# Side-chain swaps in a minibinder against an SCP2 domain

A target phenylalanine, touched by two consecutive phenylalanines of the starting binder, marked the site studied on the SCP2 sterol-binding domain-containing protein from an Actinomycetes bacterium. Every complex described here was modeled, and every binding outcome is a prediction drawn from those models, not a measurement.

Target sequence: MAEINLDDIPEEQIAEALKGATDEQVLEGFRAVGVKESLDRTFHTMQKHFLPEKAEGVVAEVQWVVTDQGEEFPYLASIADGKCTITSGKGASPRVSLTMDLVTFVRLIMGQAQGPQLFMTGKLKVAGDLMFAQRVSGFFAAA

Starting binder sequence: SFFSELADFFYLAFQIAAIRRQPSLSPEEKEGLIRRVRRMMRRRRRRRERREEEEEEEEEEEQ

Here is the predicted structure of the unmutated complex.
Amino acid sequence: MAEINLDDIPEEQIAEALKGATDEQVLEGFRAVGVKESLDRTFHTMQKHFLPEKAEGVVAEVQWVVTDQGEEFPYLASIADGKCTITSGKGASPRVSLTMDLVTFVRLIMGQAQGPQLFMTGKLKVAGDLMFAQRVSGFFAAA
Amino acid sequence: SFFSELADFFYLAFQIAAIRRQPSLSPEEKEGLIRRVRRMMRRRRRRRERREEEEEEEEEEEQ
Repeated sequence: MAEINLDDIPEEQIAEALKGATDEQVLEGFRAVGVKESLDRTFHTMQKHFLPEKAEGVVAEVQWVVTDQGEEFPYLASIADGKCTITSGKGASPRVSLTMDLVTFVRLIMGQAQGPQLFMTGKLKVAGDLMFAQRVSGFFAAA
Repeated sequence: SFFSELADFFYLAFQIAAIRRQPSLSPEEKEGLIRRVRRMMRRRRRRRERREEEEEEEEEEEQ
């Protein structure tokens, strides 16, 4: 019974097994749940892992735009007063915008790809305050 | 941790995709299996949340 096996497996072991997933498996999985539902859950988890001590005095909006099959999925991270709230949608004037496709986003949050490398290879597009963008990853607990 | 919490979700996503690819299952059977996988993942999440609460209580209340 597959359910019994999953119940017994530590989360770290599941995480290690997922590192072997191909790009196609990642896309198929996210699309099978629904890209919007998958991203809603992912960004909710990101908000939960916000580190207030790393963003002291920060008042800024970070625009995330994840793309899949030509469709954009925007999420706005609003940071102020030691709090971060991430909501679906576009802000009027974000300090920085981070755009990438779905596979790139998943690899970034899995820790299998790093922001600077993705930026240098064109997989992560940054608009706005590039210096501030370099700080963004530090506002959230790493995997 | 952040990734550990997401790993369960990613696994759920992969299991749903695998169930949908099964040619020998009827749509009704697929739907039932998907519900079972979602239920199991909710149980794992609740267990994780209880562990985290117990650890916080121990840090605050244990001597």

That phenylalanine, target F30, lay in a largely nonpolar surface with target L18, V106, I109 and M110. The 63-residue binder covered this surface with its first helix, while arginines on its second helix paired with target D7, E11 and E37. Each candidate was made from the best design so far and compared with it.

## F2→L/L33→R

The first candidate, F2→L/L33→R, was a better predicted binder. Near the start of the first helix, leucine kept the phenylalanine's contacts with target T45, M46 and H49 but no longer reached I109, suggesting that this patch did not require a ring. Position 33, on the second helix, had no steady contact with either side chain. Binder R44 gained a hydrogen bond to the backbone of target D7. Both swaps were carried forward, their separate effects unknown.

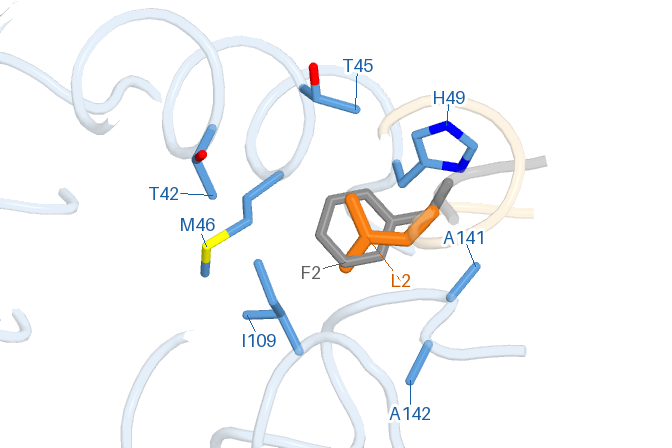
F2→L near target T45, M46, H49 and I109, with the old side chain in gray, the new one in orange and target residues in blue. Dashes in these pictures mark polar contacts in a single prediction; the text goes by what most predictions agree on, which may be fewer bonds.

## A7→E

A7→E was predicted to be neutral and was not kept. The first-helix alanine had touched target I14 and A15, whereas the longer glutamate lay against A15, L18 and M110. The added packing may have been offset by placing a charge beside nonpolar residues, or by the loss of binder R44's hydrogen bond to target D7.

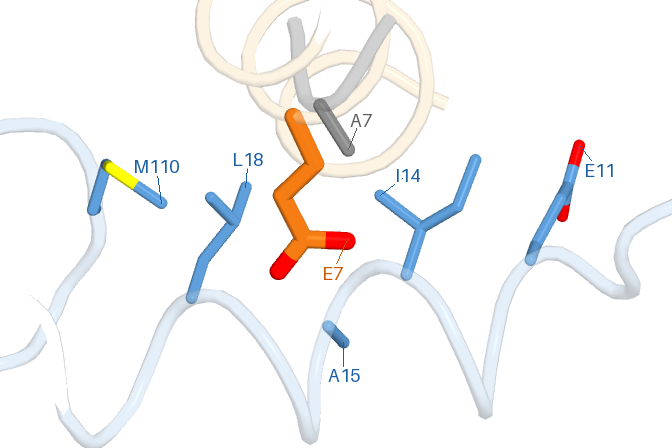
A7→E with target I14, A15, L18 and M110.

## F3→V/R44→L

F3→V/R44→L was expected neither to help nor to hurt, and was set aside. The smaller valine held target M110 but lost A15. On the second helix, R44 had hydrogen-bonded to the backbone of target L6, D7 and I9, which leucine's side chain could not do. Binder L6 picked up target M110, but the contacts did not fully explain why these losses were tolerated.

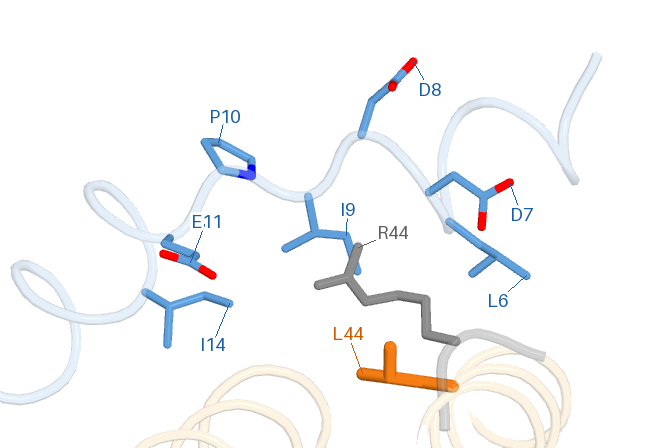
R44→L beside the target segment from L6 to E11.

## I16→W/R45→D

The I16→W/R45→D candidate was a poorer predicted binder and was dropped. Its placement on the target was too uncertain to read new contacts. Binder I16 had rested on target A32, where tryptophan may have been too bulky. Binder R45 had been close to the like-charged target R41, so aspartate might have offered an attraction, but no net benefit emerged.

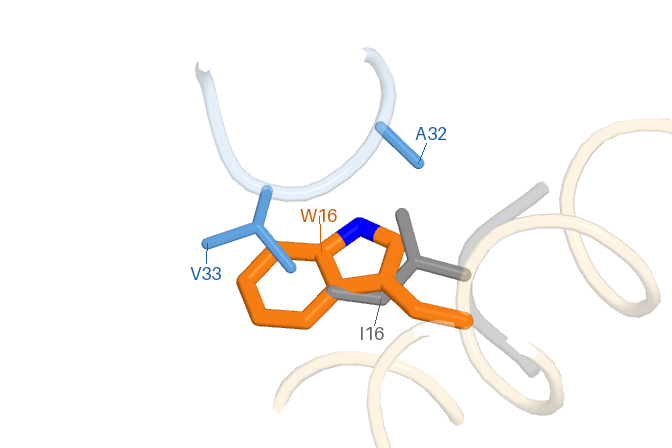
I16→W near target A32 and V33.

## Y11→H/F14→Y

Y11→H/F14→Y was predicted to be deleterious and was rejected. Binder Y11 had covered target L6 and I14, and binder F14 had met target L18, A21, Q25 and V26. No reliable complex was obtained for the candidate. Both swaps put more polar rings against mostly nonpolar surface, a plausible cost that could not be assigned to either alone.

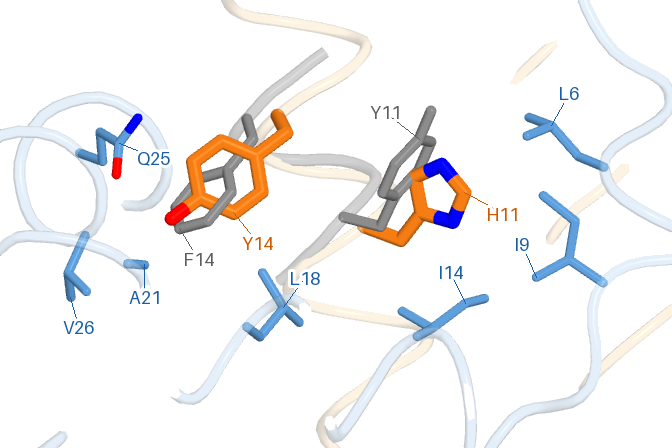
F14→Y and Y11→H with target L6, I14, L18, A21, Q25 and V26.

## F3→R/D8→S/F9→Y/F14→M

Together, the first-helix swaps F3→R/D8→S/F9→Y/F14→M were expected to help, and all four were adopted. Arginine kept the contact with target M110 and added a hydrogen bond to the backbone of I109. Serine removed a negative charge from beside target E11, probably easing repulsion. Tyrosine stayed on target S38 and R41 but left F30 and V33, while the flexible methionine retained target L18, A21 and Q25 without V26. Elsewhere, binder L2 reached target F140 and binder R36 paired with target E3. No single swap could be credited.

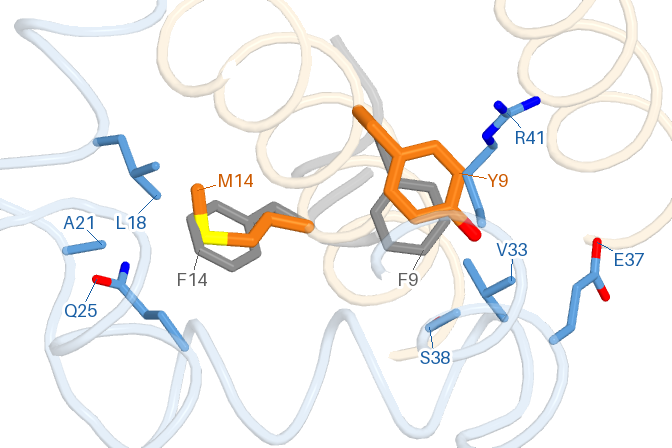
F14→M and F9→Y with target L18, A21, Q25, V33, S38 and R41.

## M40→Q

M40→Q alone was predicted to be beneficial and was retained. This second-helix methionine had lain against target L6 and D7. Glutamine instead touched target N5 and hydrogen-bonded to the backbone of I4 and L6. Its amide probably suited the exposed peptide groups near the target's N terminus better than a nonpolar side chain did. Binder R44 gave up its own bond to target L6, and binder Y11 reached target I4.

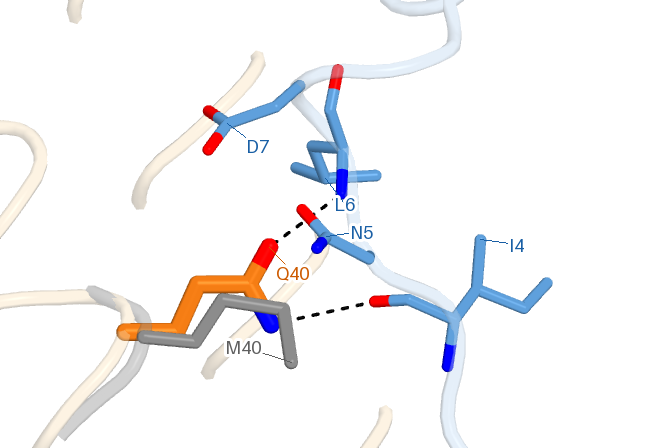
M40→Q beside target I4, N5, L6 and D7.

## E5→D/R45→F

With E5→D/R45→F, the candidate was a much poorer predicted binder and was discarded. The shorter aspartate kept a hydrogen bond to target H49 but lost the packing on T45 and the salt bridge to K48. Phenylalanine stayed against target R41 without the arginine's like charge. Salt bridges from binder R36 and R48 to target E3 and E11 also disappeared, so the cost may have been spread across both helices.

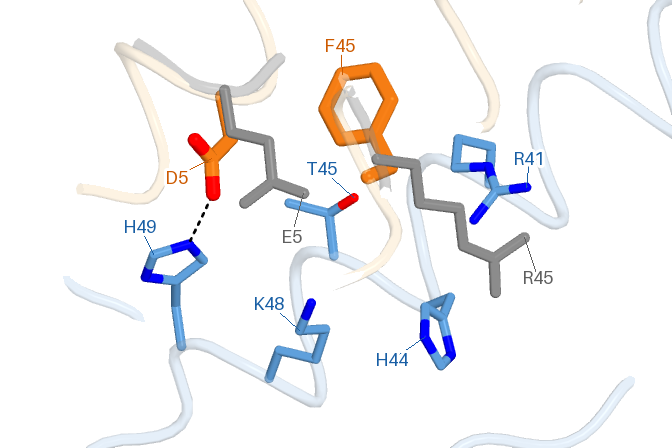
E5→D and R45→F with target R41, T45, K48 and H49.

## M14→I/R20→E

M14→I/R20→E was expected to hurt and was not pursued. Isoleucine, branched close to the backbone, touched only target Q25, leaving the L18 and A21 surface that methionine had covered. Late in the first helix, R20 had packed on target A32 and hydrogen-bonded to its backbone. Glutamate, unable to donate such a bond, made no steady contact. Either loss could have contributed, as could the broken salt bridges from binder R44 and R47 to target D7.

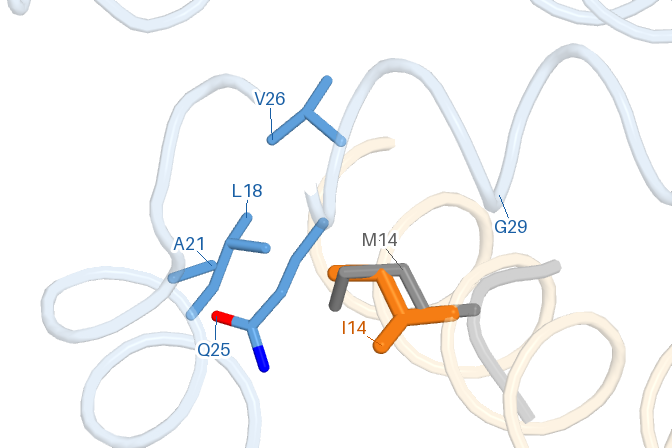
M14→I with target L18, A21, Q25 and V26.

## S1→L/I16→V

S1→L/I16→V was predicted to be strongly deleterious and was rejected. At the binder's N terminus, leucine only grazed target H49, as serine had. Valine kept target A32 and added V33. Binder A7, F10 and Y11 lost target A15, I109 and I4, respectively, hinting at a shift of the first helix, but the contacts at the swapped positions did not explain so large a decline.

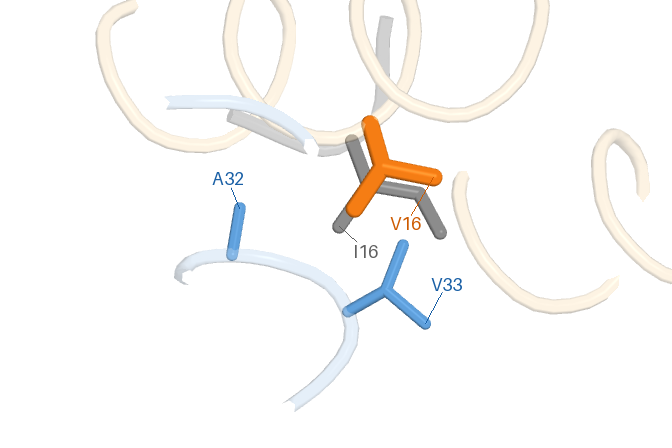
I16→V against target A32 and V33.

## S8→K/R21→N

The pair S8→K/R21→N was expected to hurt considerably and was dropped. Where serine had made little contact, lysine packed on target L6 and formed a salt bridge with E11. Asparagine, shorter and uncharged, lost the arginine's salt bridge to target E28, and binder E5 parted from target T45, K48 and H49. The new charge pair apparently did not compensate for losses toward both ends of the first helix.

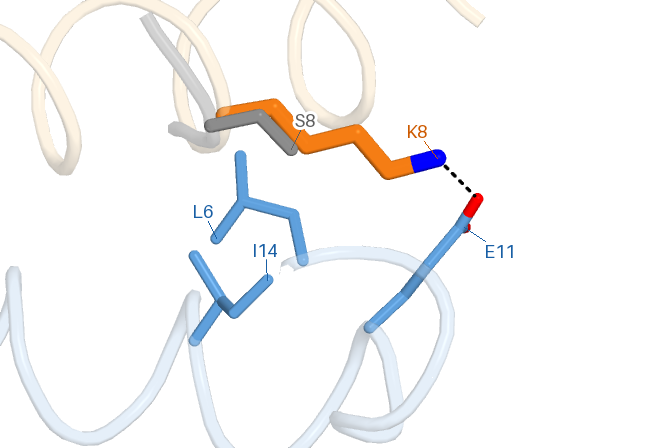
S8→K with target L6, E11 and I14.

## L2→N/R20→Q/R33→L/R48→Q

L2→N/R20→Q/R33→L/R48→Q gave a poorer predicted binder, which was set aside. The polar asparagine kept target H49 and bonded to the backbone of A141 but abandoned T45, M46 and F140. Q20 lost the hydrogen bond to target A32, L33 left target E3, and Q48 lost the salt bridge to target E11. Reduced nonpolar packing and the removal of three positive charges were both plausible causes.

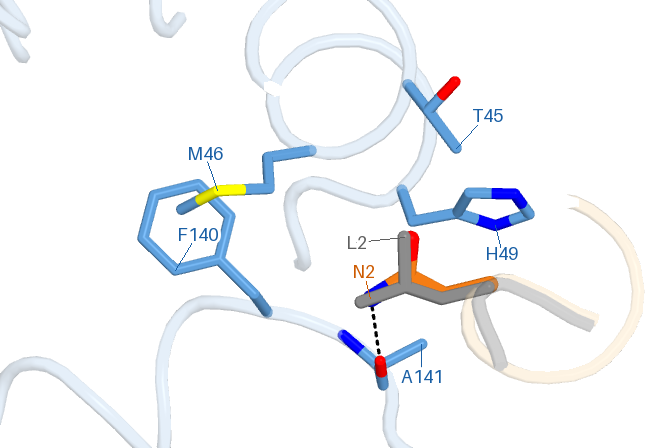
L2→N with target T45, M46, H49, F140 and A141.

## L2→P/L12→T/I16→L/I19→M

The first-helix set L2→P/L12→T/I16→L/I19→M was predicted to be highly deleterious and was discarded. The model could not place this candidate with confidence. Previously, binder L2 had covered target T45, M46, H49 and F140, binder L12 had met target L6, I16 had rested on target A32, and I19 had brushed target M1. Proline and threonine offer less nonpolar reach than leucine and generally favor helices less, which may have mattered.

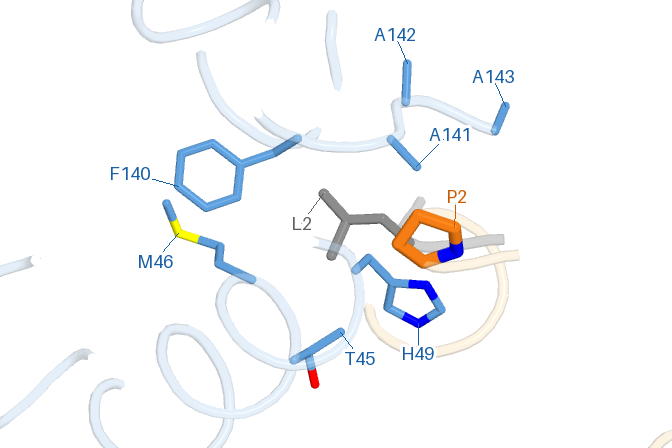
L2→P near target T45, M46, H49 and F140.

## A7→E

Tested in the updated background, A7→E was expected to hurt and was not kept. Glutamate again extended alanine's contact with target A15 to L18 and M110. This time binder L6 lost target M110, binder Y11 lost target I4, and binder L12 lost target L6. The contrast with the earlier neutral prediction suggested that the swap's effect depended on the surrounding residues.

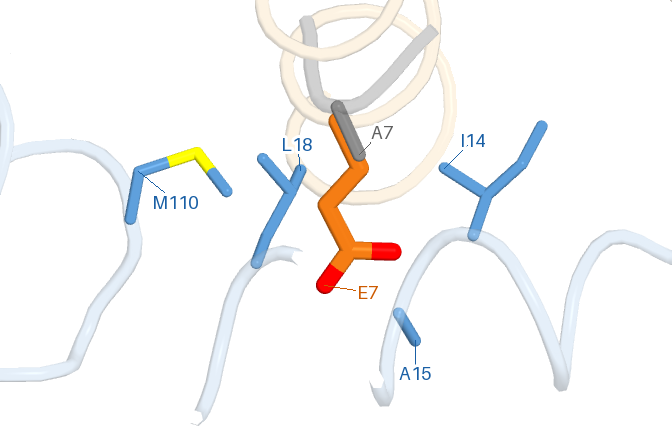
A7→E near target A15, L18 and M110.

## E5→D/A7→E/A13→F/V37→A

E5→D/A7→E/A13→F/V37→A produced a better predicted binder, and all four swaps were carried forward. In the middle of the first helix, A13 had touched only target G29. Phenylalanine spread across target G29, F30, V33 and S38, including surface vacated when binder F9 became tyrosine. D5 again kept only its bond to target H49, E7 met target A15, L18 and M110, and position 37 remained peripheral. The new aromatic packing was the most plausible source of the gain, although it was never tested alone.

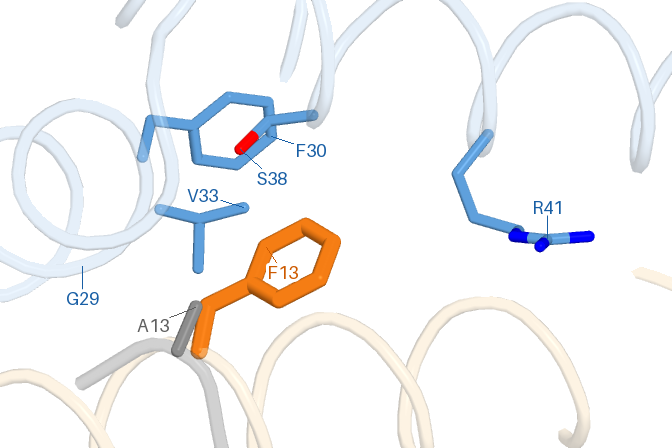
A13→F with target G29, F30, V33, S38 and R41.

## R20→K/E60→G

Predicted binding was essentially unchanged by R20→K/E60→G, and the pair was not adopted. Lysine, also a long, positively charged donor, preserved the hydrogen bond to the backbone of target A32, though not the packing. Position 60, near the end of the second helix, had no steady target contact before or after.

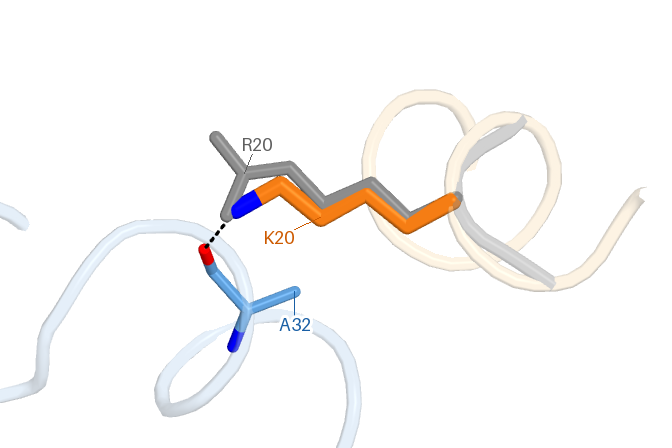
R20→K beside target A32.

## R20→K/E59→G

R20→K/E59→G was likewise predicted to be neutral, leaving the best design so far in place. Lysine again bonded to the backbone of target A32 without the arginine's packing. Neither glutamate nor glycine at 59 engaged the target, consistent with the binder's acidic tail contributing little directly.

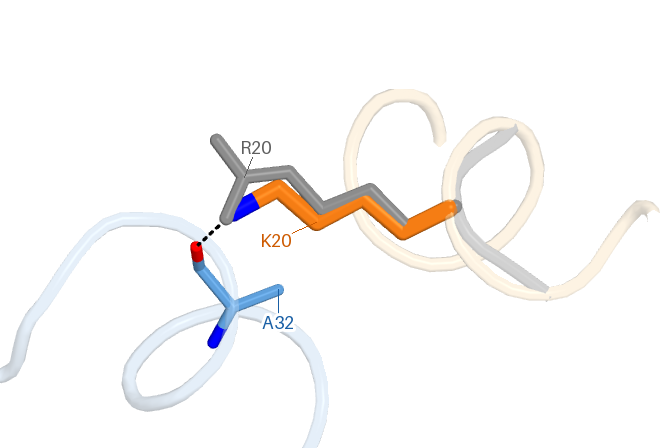
R20→K and target A32.

## R3→L/E7→R

The R3→L/E7→R candidate was a comparable predicted binder and was not kept. Leucine packed on target M110 but lost the arginine's hydrogen bond to that residue's backbone. At position 7, arginine retained target A15 and L18 and lost M110. Tolerance of a charge reversal suggested that this position made contact mainly through its aliphatic stem, although the two swaps could have offset each other.

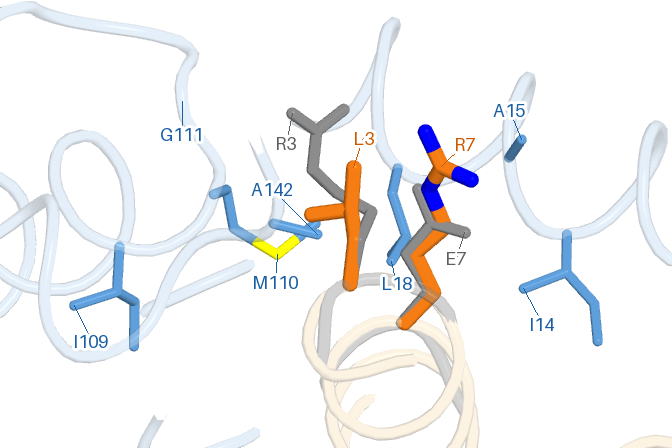
E7→R and R3→L with target A15, L18, I109 and M110.

## R20→K/R45→V

R20→K/R45→V was predicted to be beneficial and was adopted. Lysine both bonded to and packed on target A32, and binder L6 regained target T42. By this stage R45 made no steady contact, and neither did valine. Since R20→K had appeared in two neutral candidates, removing a positive charge once close to target R41 was a possible explanation, but the contacts did not establish it. Aspartate and phenylalanine at 45 had also removed that charge, and both had appeared in poorer candidates with other swaps.

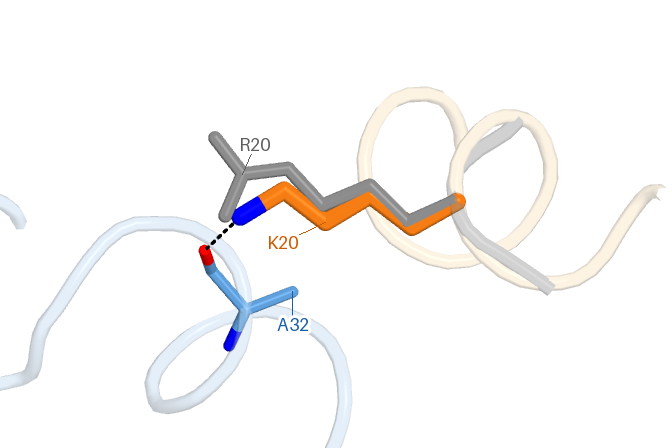
R20→K next to target A32.

## The final design

This last candidate was the best overall, a far better predicted binder than the start, with a confidently modeled interface.

Final binder sequence: SLRSDLESYFYLFMQIAAIKRQPSLSPEEKEGRIRRARRQMRRRVRRRERREEEEEEEEEEEQ

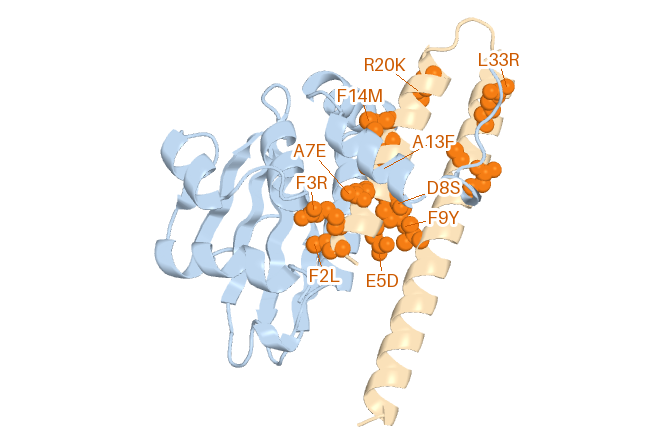
The whole final complex, with the target in pale blue, the binder in pale orange and side chains that differ from the start as orange spheres.

## What the target wants from a binder

The predictions favored a nonpolar face along the binder's first helix. Aromatic F10 and F13 covered target F30 and its neighbors, and Y11 lay on target L6, I14 and L18. Binder L6 met target T42, I109 and M110, while L2 covered target T45, M46 and F140. Position 14 suited a side chain, such as methionine, able to reach target L18 and A21.

Around this core, the models favored hydrogen-bond donors facing the target backbone: glutamine at 40, the only swap predicted to be beneficial on its own, and lysine or arginine at 20. Binder arginines 21, 36, 38, 43, 44, 47 and 48 paired with target E28, E3, E37, D7 and E11. Positions 3, 7, 59 and 60 appeared more permissive, and R44 could be replaced in one neutral candidate.

The predictions generally disfavored asparagine or proline at 2, more polar rings at 11 and 14 together, isoleucine at 14, and loss of positive charge at 20 or 21. Every candidate that altered I16 also fared worse. These cautions came from combined swaps and so remain tentative for any one position, as does the preference for avoiding like charges beside target E11 and R41.